The target is a peptidyl-prolyl cis-trans isomerase from Gammaproteobacteria: MSSKEDKIKCESVDQLDQIQIVEGLKAKILKKGFGRAAVKGDYAKTNVWLWLYDESSENNRGKFIWESGSSPFEFQLGANQVIKGWDLGVPCMLEGETRELIIDGDLAYGSSGAGEIPPDATLIFVIELLKLTATD

The starting design is a 67-residue minibinder: QFFASFSPEEQENFLESFMQFYEAFMELVEELKNASGEEYEKKAKRLENYVLMFPGFVRFMEELEAQ

Co-folded model of the target and the binder:
């Protein structure tokens, strides 16, 4: 069973424009969801778009890296499977919500980078939360 | 260091999920061996993106290879 900290209220999800979740991680709701909120341990099924963050580009979306396309991306939330920024930024998303995350390199692929992602790159993700499946 | 920093419960859960990931990863690799032309390129891209999006599992595989 998760700790009391893992059941933190999702009050900030309902408010707004861009917010800072923690140092190096900003979130913005693009489309409100109406389902239940994602919690640690859930299996999440998502549509995903990924760009390198670029301050001079429109909507800060620089080089396009990847999208899930017709094959939704599935992962277990809070389980260290994906980058840290996702494990911190996806909790409290409502089923049906689309959220934009701006993730500093320290919460992403770090100084090593990955594939087309250079060292220390700040990333911008758009994540549509399609389905949550709870775990016991 | 990565895996070793997890609690024992986290390690057990991670390993269970990792085995599922690894089976799916190997299935994609096998599908790629049987693909050609445009289908090969599509499957190769899927494999690359699958690896990109699961850095935790990839890091664990790298730790295993270093042993």
């Amino acid at each position: 069973m998760s700790s009391k900290e893992d059941k933190i209220k999702c009050e900030s999800v309902d408010q707004l424009d861009q917010i800072q979740i923690v140092e190096g991680l900003k979130a913005k709701i693009l489309k409100k969801g109406f389902g239940r909120a994602a919690v640690k341990g859930d299996y999440a099924k998502t549509n995903v778009w990924l760009w390198l963050y670029d301050e001079s580009s429109e909507n800060n979306r620089g080089k396009f890296i990847w999208e899930s396309g017709s094959s939704p991306f599935e992962f277990q939330l809070g389980a260290n499977q994906v980058i840290k920024g996702w494990d911190l930024g996806v909790p409290c998303m409502l089923e049906g919500e689309t959220r934009e995350l701006i993730i500093d390199g320290d919460l992403a692929y770090g100084s090593s980078g990955a594939g087309e992602i250079p060292p220390d790159a700040t990333l911008i993700f758009v994540i549509e939360l399609l389905k949550l499946t709870a775990t016991d | 260091q990565f895996f070793a920093s997890f609690s024992p419960e986290e390690q057990e859960n991670f390993l269970e999920s990792f085995m599922q990931f690894y089976e799916a990863f190997m299935e994609l690799v096998e599908e790629l061996k049987n693909a050609s032309g445009e289908e090969y390129e599509k499957k190769a891209k899927r494999l690359e993106n699958y690896v990109l999006m699961f850095p935790g599992f990839v890091r664990f595989m790298e730790e295993l290879e270093a042993q």

The site is a hydrophobic patch on the target formed by Trp66, Phe73, Val82, Ile83, Trp86, Tyr109 and Phe125, with polar loop residues such as Asn80 and Gln81 alongside. The binder meets it with the end of helix 2, a short loop and the start of helix 3. All structures and binding changes here are computed predictions, not experimental observations.

Mutations are always in the binder. Each variant is built on and compared with the reference, the best design so far.

## Variant 1

The first mutations are phenylalanine 6 to histidine and phenylalanine 54 to methionine. Phe6 rests on target Asn80, while Phe54, in the short loop, lies against target Phe73, Phe75, Gln81 and Val82. The variant ranks far lower, with no reliable bound pose. A flexible methionine may fill that surface less well than a flat ring, though His6 could also be responsible.

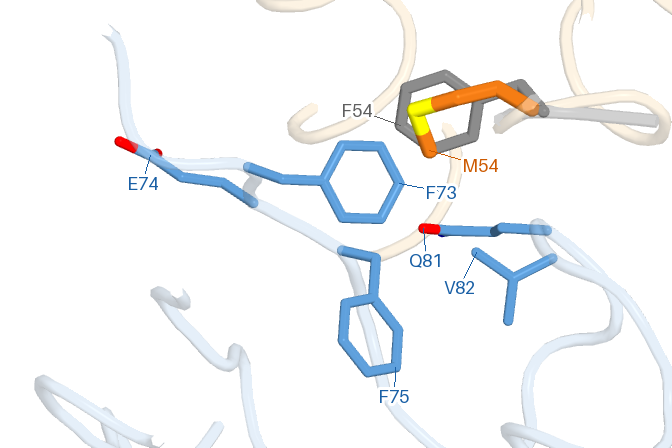
Phenylalanine 54 to methionine near target Phe73, Gln81 and Val82, with the old side chain gray, the new one orange and target residues blue. The close-ups each come from a single predicted structure, whose polar contacts are dashed; the text goes by what most predictions agree on, which may be fewer bonds.

## Variant 2

This variant combines phenylalanine 14 to leucine, valine 51 to lysine and phenylalanine 54 to tyrosine. Phe14, in helix 1, grazes target Ala79 and Asn80, Val51 has no stable partner, and Phe54 sits on the patch. Predicted affinity decreases sharply. The binder cannot be placed with confidence, so contacts cannot identify the cause.

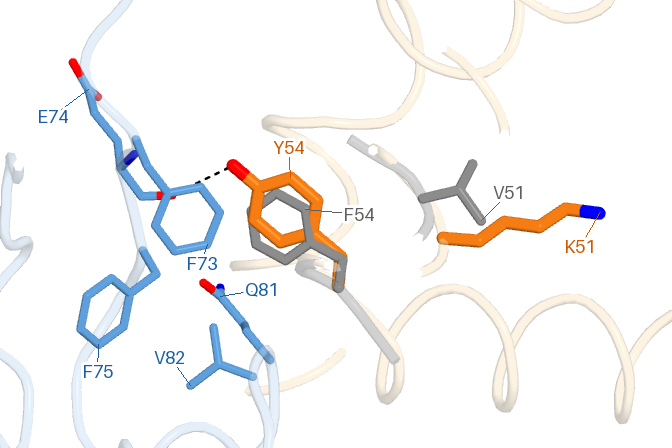
Phenylalanine 54 to tyrosine and valine 51 to lysine, with target Phe73, Glu74 and Gln81.

## Variant 3

Valine 51 to lysine and phenylalanine 54 to tyrosine now come with tyrosine 22 to lysine. Of the old residues, only Phe54 steadily touches the target. The variant ranks higher and becomes the reference, carrying all three mutations forward.

Tyr54 stays on target Phe73 and hydrogen-bonds to the backbone of target Glu74, plausibly anchoring the ring through its hydroxyl. Neither new lysine makes steady contact. Elsewhere, binder Lys45 gains a salt bridge to target Glu116 and binder Leu52 reaches target Ile117, while binder Pro55 leaves target Tyr109. Comparison with variant 2 suggests that Leu14 is costly, that Lys22 helps, or both.

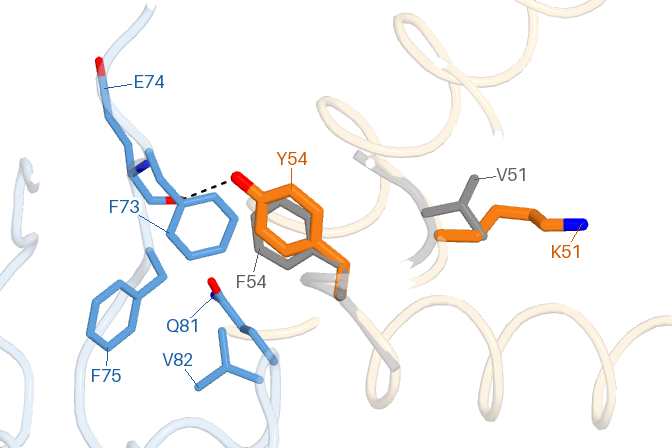
Phenylalanine 54 to tyrosine and valine 51 to lysine beside target Phe73, Glu74 and Val82.

## Variant 4

Next come phenylalanine 6 to leucine and phenylalanine 57 to leucine. Phe6 now only brushes target Asn80, and Phe57, in helix 3, leans on target Gln81. The pair is predicted to be harmless, without improving on the reference. Leu57 keeps the Gln81 contact, Leu6 makes no lasting one, and binder Glu9 comes near the like-charged target Asp136. Neither ring appears essential.

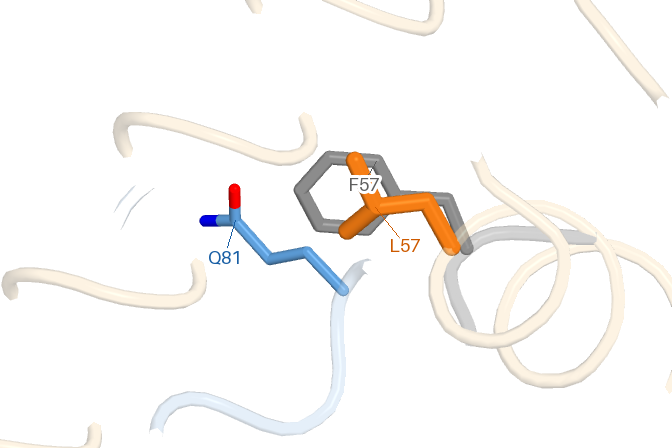
Phenylalanine 57 to leucine next to target Gln81.

## Variant 5

Serine 17 to glycine joins tyrosine 50 to phenylalanine and phenylalanine 57 to leucine. Ser17 lightly touches target Tyr43, Gln76 and Gln81, Tyr50 has no steady target contact, and Phe57 meets Gln81. The combination is expected to reduce affinity greatly. Gly17 grazes only Gln81 and the other two positions behave as before, so contacts explain little. Glycine may destabilize helix 1 by freeing its backbone.

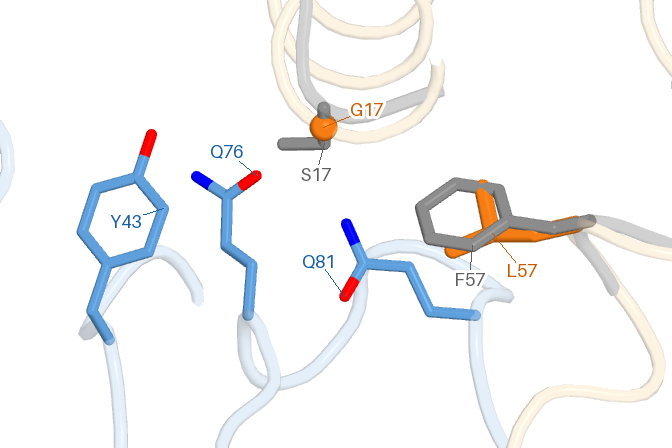
Phenylalanine 57 to leucine and serine 17 to glycine, with target Tyr43, Gln76 and Gln81.

## Variant 6

Here the mutations are leucine 52 to arginine and tyrosine 54 to histidine. Leu52 lies against target Tyr109, Ala114 and Ile117, with a backbone hydrogen bond to Tyr109, and Tyr54 engages target Phe73 and Glu74. This is predicted to be highly damaging, and no dependable pose emerges. Arginine brings charge to nonpolar neighbors, and the shorter histidine may miss the Glu74 backbone.

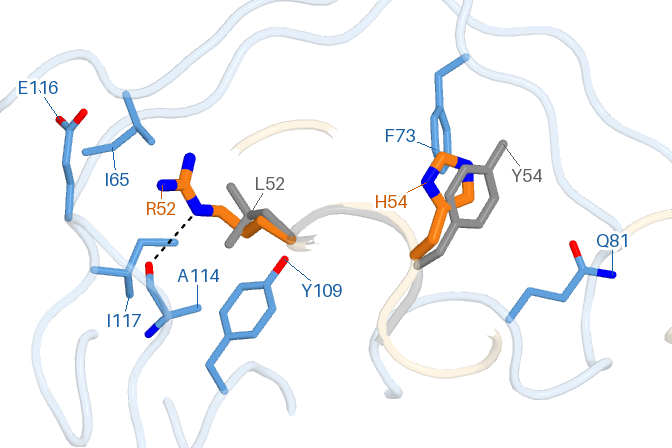
Leucine 52 to arginine and tyrosine 54 to histidine, with target Phe73, Tyr109 and Ile117.

## Variant 7

This one makes phenylalanine 14 to methionine, serine 17 to asparagine and asparagine 49 to isoleucine. Phe14 and Ser17 skim the target around Asn80 and Gln81, while Asn49, in helix 2, contacts target Trp66. It ranks much lower, and its placement is uncertain. As in variant 2, Phe14 is gone, so that ring may matter more than its light contacts suggest.

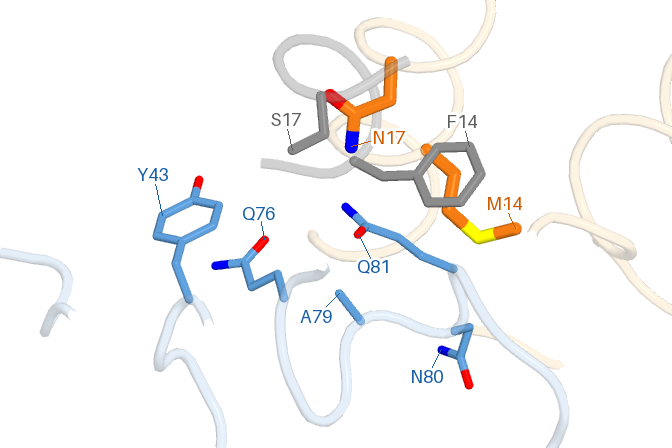
Serine 17 to asparagine and phenylalanine 14 to methionine near target Gln76, Asn80 and Gln81.

## Variant 8

Helix 2 receives lysine 45 to tryptophan, leucine 52 to lysine and methionine 53 to phenylalanine. Lys45 pairs with target Glu116, Leu52 meets target Tyr109, Ala114 and Ile117, and Met53 nestles among target Trp66, Phe73 and Trp86. Predicted affinity decreases steeply, with no convincing pose. Tryptophan cannot form the salt bridge, Lys52 adds charge, and a rigid ring may not fit where methionine bends.

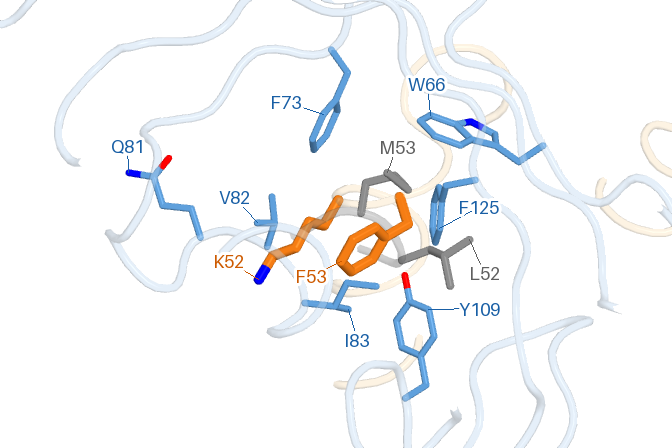
Methionine 53 to phenylalanine and leucine 52 to lysine among target Trp66, Phe73, Tyr109 and Phe125.

## Variant 9

Leucine 52 to lysine is paired with methionine 53 to glutamine. The old residues cover target Tyr109 and the aromatic cluster around target Trp66. The pair is predicted to be very harmful, again leaving the pose unresolved. Both replacements are polar, and burying them would probably cost hydration that this greasy surface cannot repay.

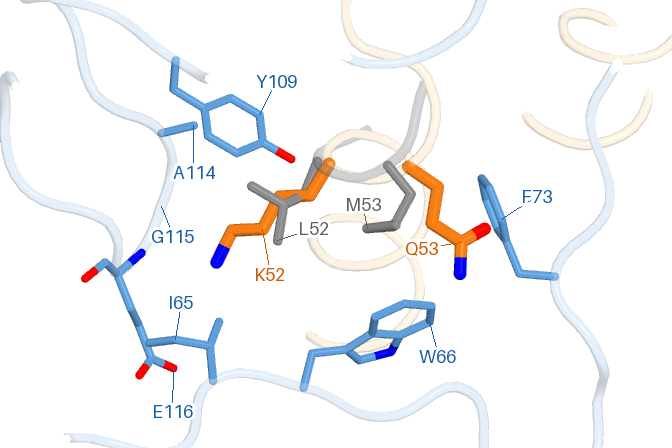
Methionine 53 to glutamine and leucine 52 to lysine, laid onto the earlier design's pose, with target Trp66, Phe73 and Tyr109.

## Variant 10

The mutations are phenylalanine 2 to glutamine, glutamate 10 to threonine and tyrosine 54 to leucine. Phe2 rests on target Asn80, Glu10 forms a salt bridge with target Lys40, and Tyr54 engages target Phe73 and Glu74. The variant ranks lower. Leu54 keeps Phe73 but cannot make the hydrogen bond, and Gln2 and Thr10 only graze the target. Both the Lys40 and Glu116 salt bridges disappear, so lost polar anchoring is a likely cause.

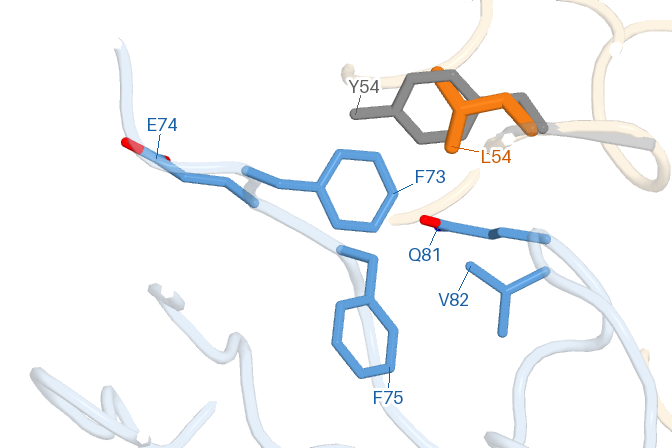
Tyrosine 54 to leucine beside target Phe73 and Glu74.

## Variant 11

This variant has phenylalanine 2 to methionine, glutamate 10 to serine and proline 55 to leucine. Phe2 and Glu10 contact target Asn80 and Lys40 respectively, and Pro55 opens helix 3 against target Val82 and Ile83. The set is expected to reduce affinity. Met2 holds on to Asn80, and Leu55 trades Val82 for target Tyr109. Ser10 loses the salt bridge, a possible cause shared with variant 10.

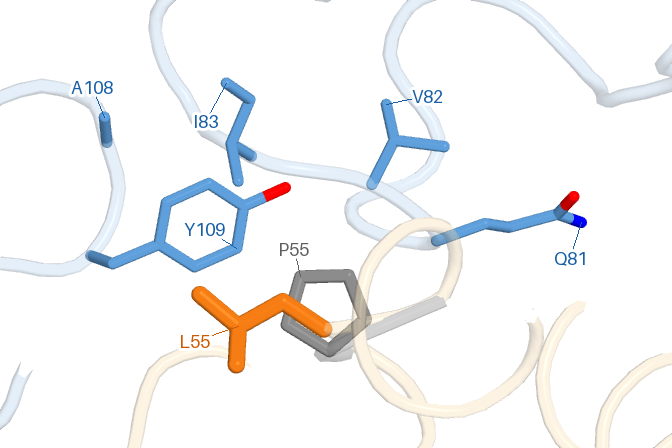
Proline 55 to leucine, with target Val82, Ile83 and Tyr109.

## Variant 12

Asparagine 13 to glutamine comes with asparagine 49 to serine and tyrosine 54 to phenylalanine. Asn13 brushes target Gln76, Asn49 contacts target Trp66, and Tyr54 bonds to target Glu74. Predicted affinity decreases. Gln13 and Ser49 gain hydrogen bonds to Gln76 and Trp66, and Phe54 lies on target Phe73, Gln81 and Val82. These gains apparently fail to offset losing the Glu74 bond and the Glu116 salt bridge.

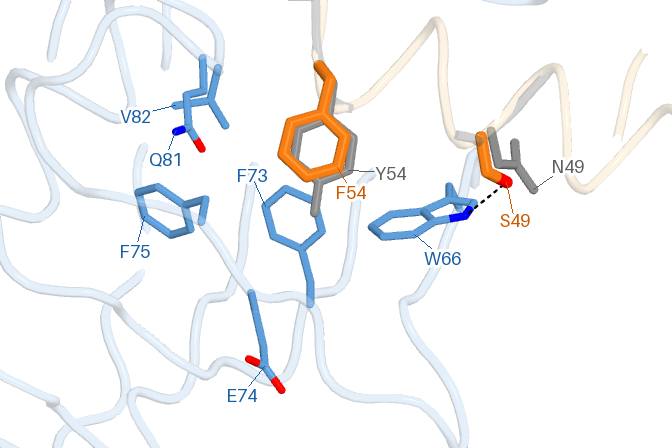
Tyrosine 54 to phenylalanine and asparagine 49 to serine, with target Trp66, Phe73 and Glu74.

## Variant 13

The mutations here are phenylalanine 6 to glutamate, asparagine 13 to glutamate and tyrosine 54 to glutamate. Phe6 and Asn13 skim target Asn80 and Gln76, while Tyr54 lies on target Phe73. The variant ranks far lower and has no trustworthy pose. Glu54 is a likely contributor, since it replaces a ring with a negative charge near target Glu74.

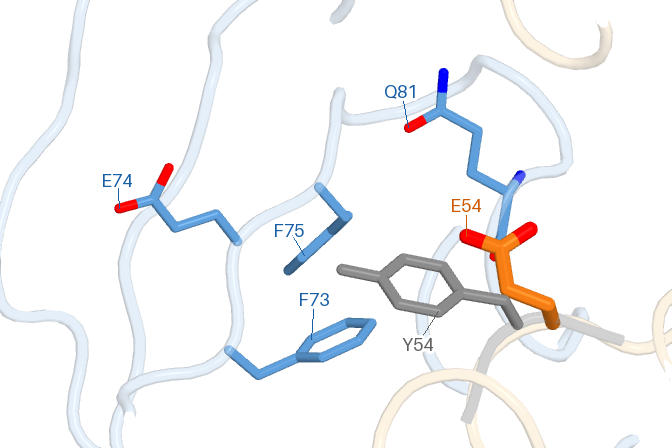
Tyrosine 54 to glutamate near target Phe73 and Glu74.

## Variant 14

Phenylalanine 2 to tyrosine, tyrosine 54 to leucine and phenylalanine 57 to asparagine are made together. The old rings touch target Asn80, Phe73 and Gln81 respectively. The combination is predicted to be harmful. Tyr2 only grazes Asn80, Asn57 keeps Gln81, and Leu54 contacts Phe73 and Gln81. As in variants 10 and 12, the Glu74 bond and Glu116 salt bridge vanish together, and binder Leu52 trades target Ala114 for Trp66. Tyr54 may therefore help set how helix 2 sits.

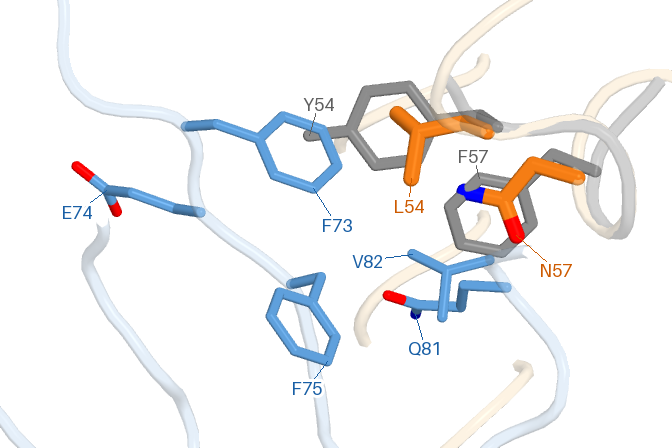
Tyrosine 54 to leucine and phenylalanine 57 to asparagine, with target Phe73, Glu74 and Gln81.

## Variant 15

This variant carries glutamate 10 to leucine, phenylalanine 14 to tyrosine and phenylalanine 57 to leucine. Glu10 pairs with target Lys40, Phe14 grazes target Ala79 and Asn80, and Phe57 meets target Gln81. A large decrease in affinity is predicted, and the pose is unreliable. Leu57 is tolerated in variant 4, so suspicion falls on the lost charge at 10 or the added hydroxyl at 14.

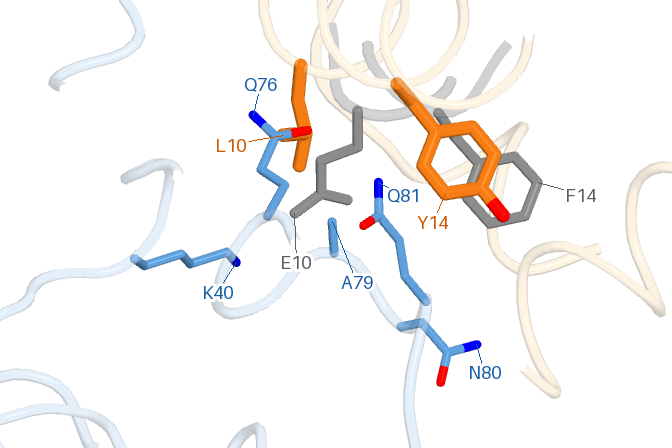
Phenylalanine 14 to tyrosine and glutamate 10 to leucine, with target Lys40, Ala79 and Asn80.

## Variant 16

Phenylalanine 14 to leucine is combined with lysine 45 to phenylalanine and proline 55 to glutamine. The old residues respectively brush target Asn80, pair with target Glu116 and cover target Val82 and Ile83. The set is predicted to be severely damaging, with no settled pose. Losing Phe14, removing the salt bridge and putting an amide on nonpolar side chains could each contribute.

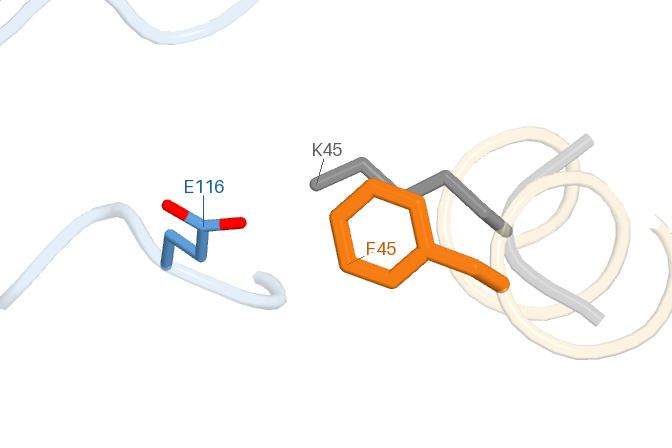
Lysine 45 to phenylalanine, laid onto the earlier design's pose, with target Glu116.

## Variant 17

The mutations are leucine 52 to methionine, proline 55 to valine and glutamate 65 to alanine. Leu52 meets target Tyr109, Ala114 and Ile117, Pro55 covers target Val82 and Ile83, and Glu65 has no steady partner. Predicted affinity increases, and this becomes the reference.

Met52 gives up Ala114 but reaches target Leu50, Ile65 and Trp66, keeping Ile117, Tyr109 and the backbone bond. Val55 adds packing against Tyr109 and a backbone hydrogen bond to target Gln81, probably through the amide hydrogen that proline lacks. Ala65 stays clear of the target. Both interface changes plausibly help, though neither is tested alone here.

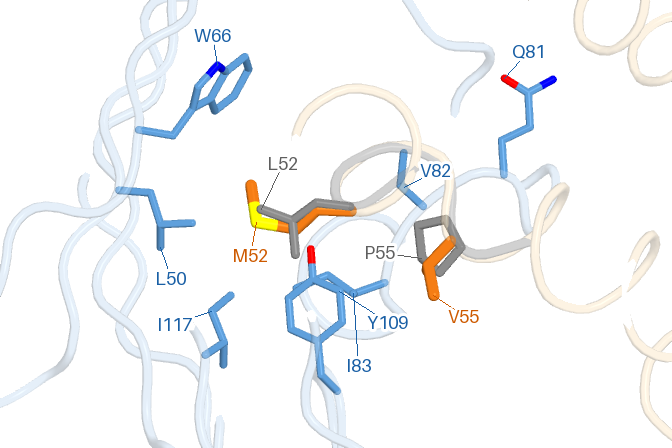
Leucine 52 to methionine and proline 55 to valine among target Leu50, Trp66, Gln81 and Tyr109.

## Variant 18

Tyrosine 50 to phenylalanine comes with valine 58 to threonine, and neither old residue steadily touches the target. The pair is predicted to be advantageous and is kept in the new reference. The new residues make no steady contact either. However, binder Asn13 gains a hydrogen bond to target Gln76 and binder Glu48 settles against target Gly115, while binder Met52 leaves target Trp66. The effect is presumably indirect, perhaps through the binder's own packing.

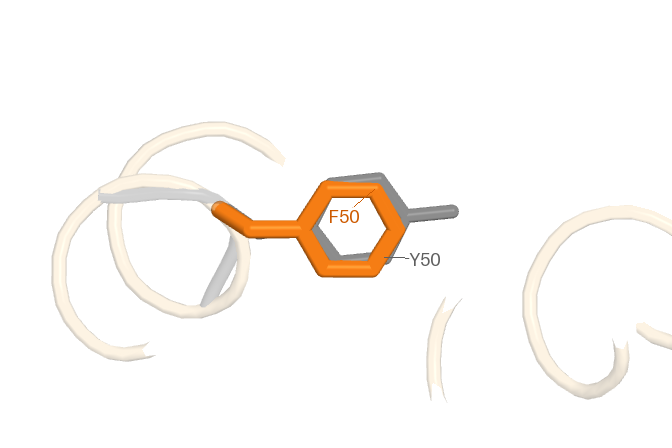
Tyrosine 50 to phenylalanine, with no target residue close enough to draw.

## Variant 19

Serine 17 to glycine is paired with valine 55 to proline. Ser17 grazes target Gln76 and Gln81, and Val55 bonds to the Gln81 backbone while contacting target Val82, Ile83 and Tyr109. The variant ranks lower. Pro55 loses that bond and Tyr109, and binder Asn13 lets go of Gln76, although binder Met52 regains target Trp66. This fits a role for the backbone amide at 55, but Gly17, also present in variant 5, may share the blame.

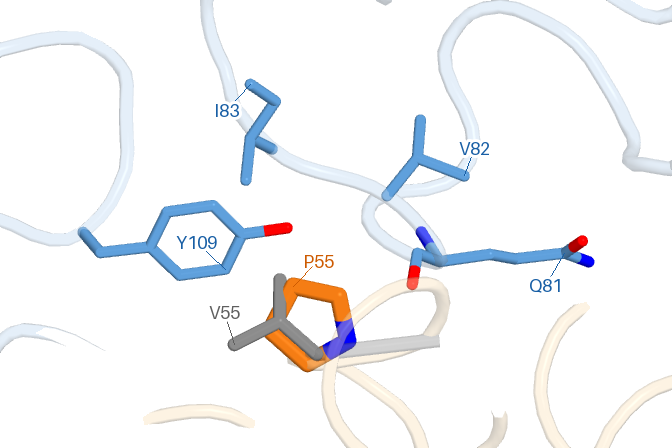
Valine 55 to proline, with target Gln81, Val82, Ile83 and Tyr109.

## What this target wants

The best design is variant 18, which ranks far higher than the start and has a confidently predicted interface: QFFASFSPEEQENFLESFMQFKEAFMELVEELKNASGEEYEKKAKRLENFKMMYVGFTRFMEELAAQ

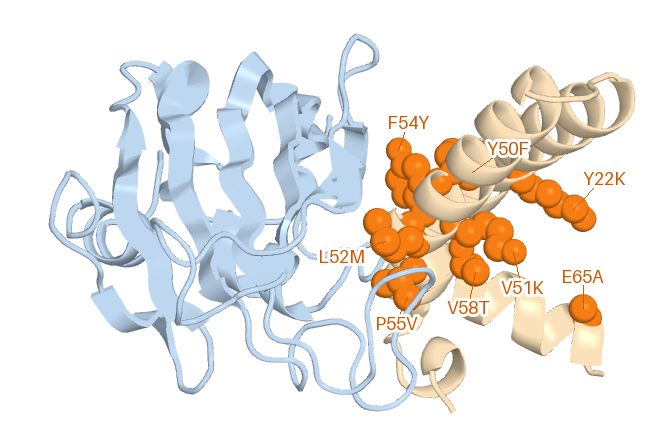
The final complex, with the target pale blue, the binder pale orange and side chains that differ from the start as orange spheres.

The predictions favor an interface centered on binder positions 52 to 57. Flexible, nonpolar methionines suit 52, against target Leu50, Ile65, Tyr109 and Ile117, and 53, among target Trp66, Phe73, Trp86 and Phe125. Position 54 does best with tyrosine, which covers target Phe73 and bonds to the Glu74 backbone. At 55 the preference is for a compact hydrophobic residue with a free backbone amide, so that both Val55 and Gly56 bond to target Gln81. Position 57 accepts leucine as well as phenylalanine.

Around this center, the predictions favor keeping binder Glu10 opposite target Lys40, binder Lys45 opposite target Glu116, and binder Phe14 by target Asn80. They disfavor charged or strongly polar side chains at 52 to 55, glycine at 17, and replacing Phe14 or either charged anchor. Because every variant combines mutations, these single-position preferences remain inferences.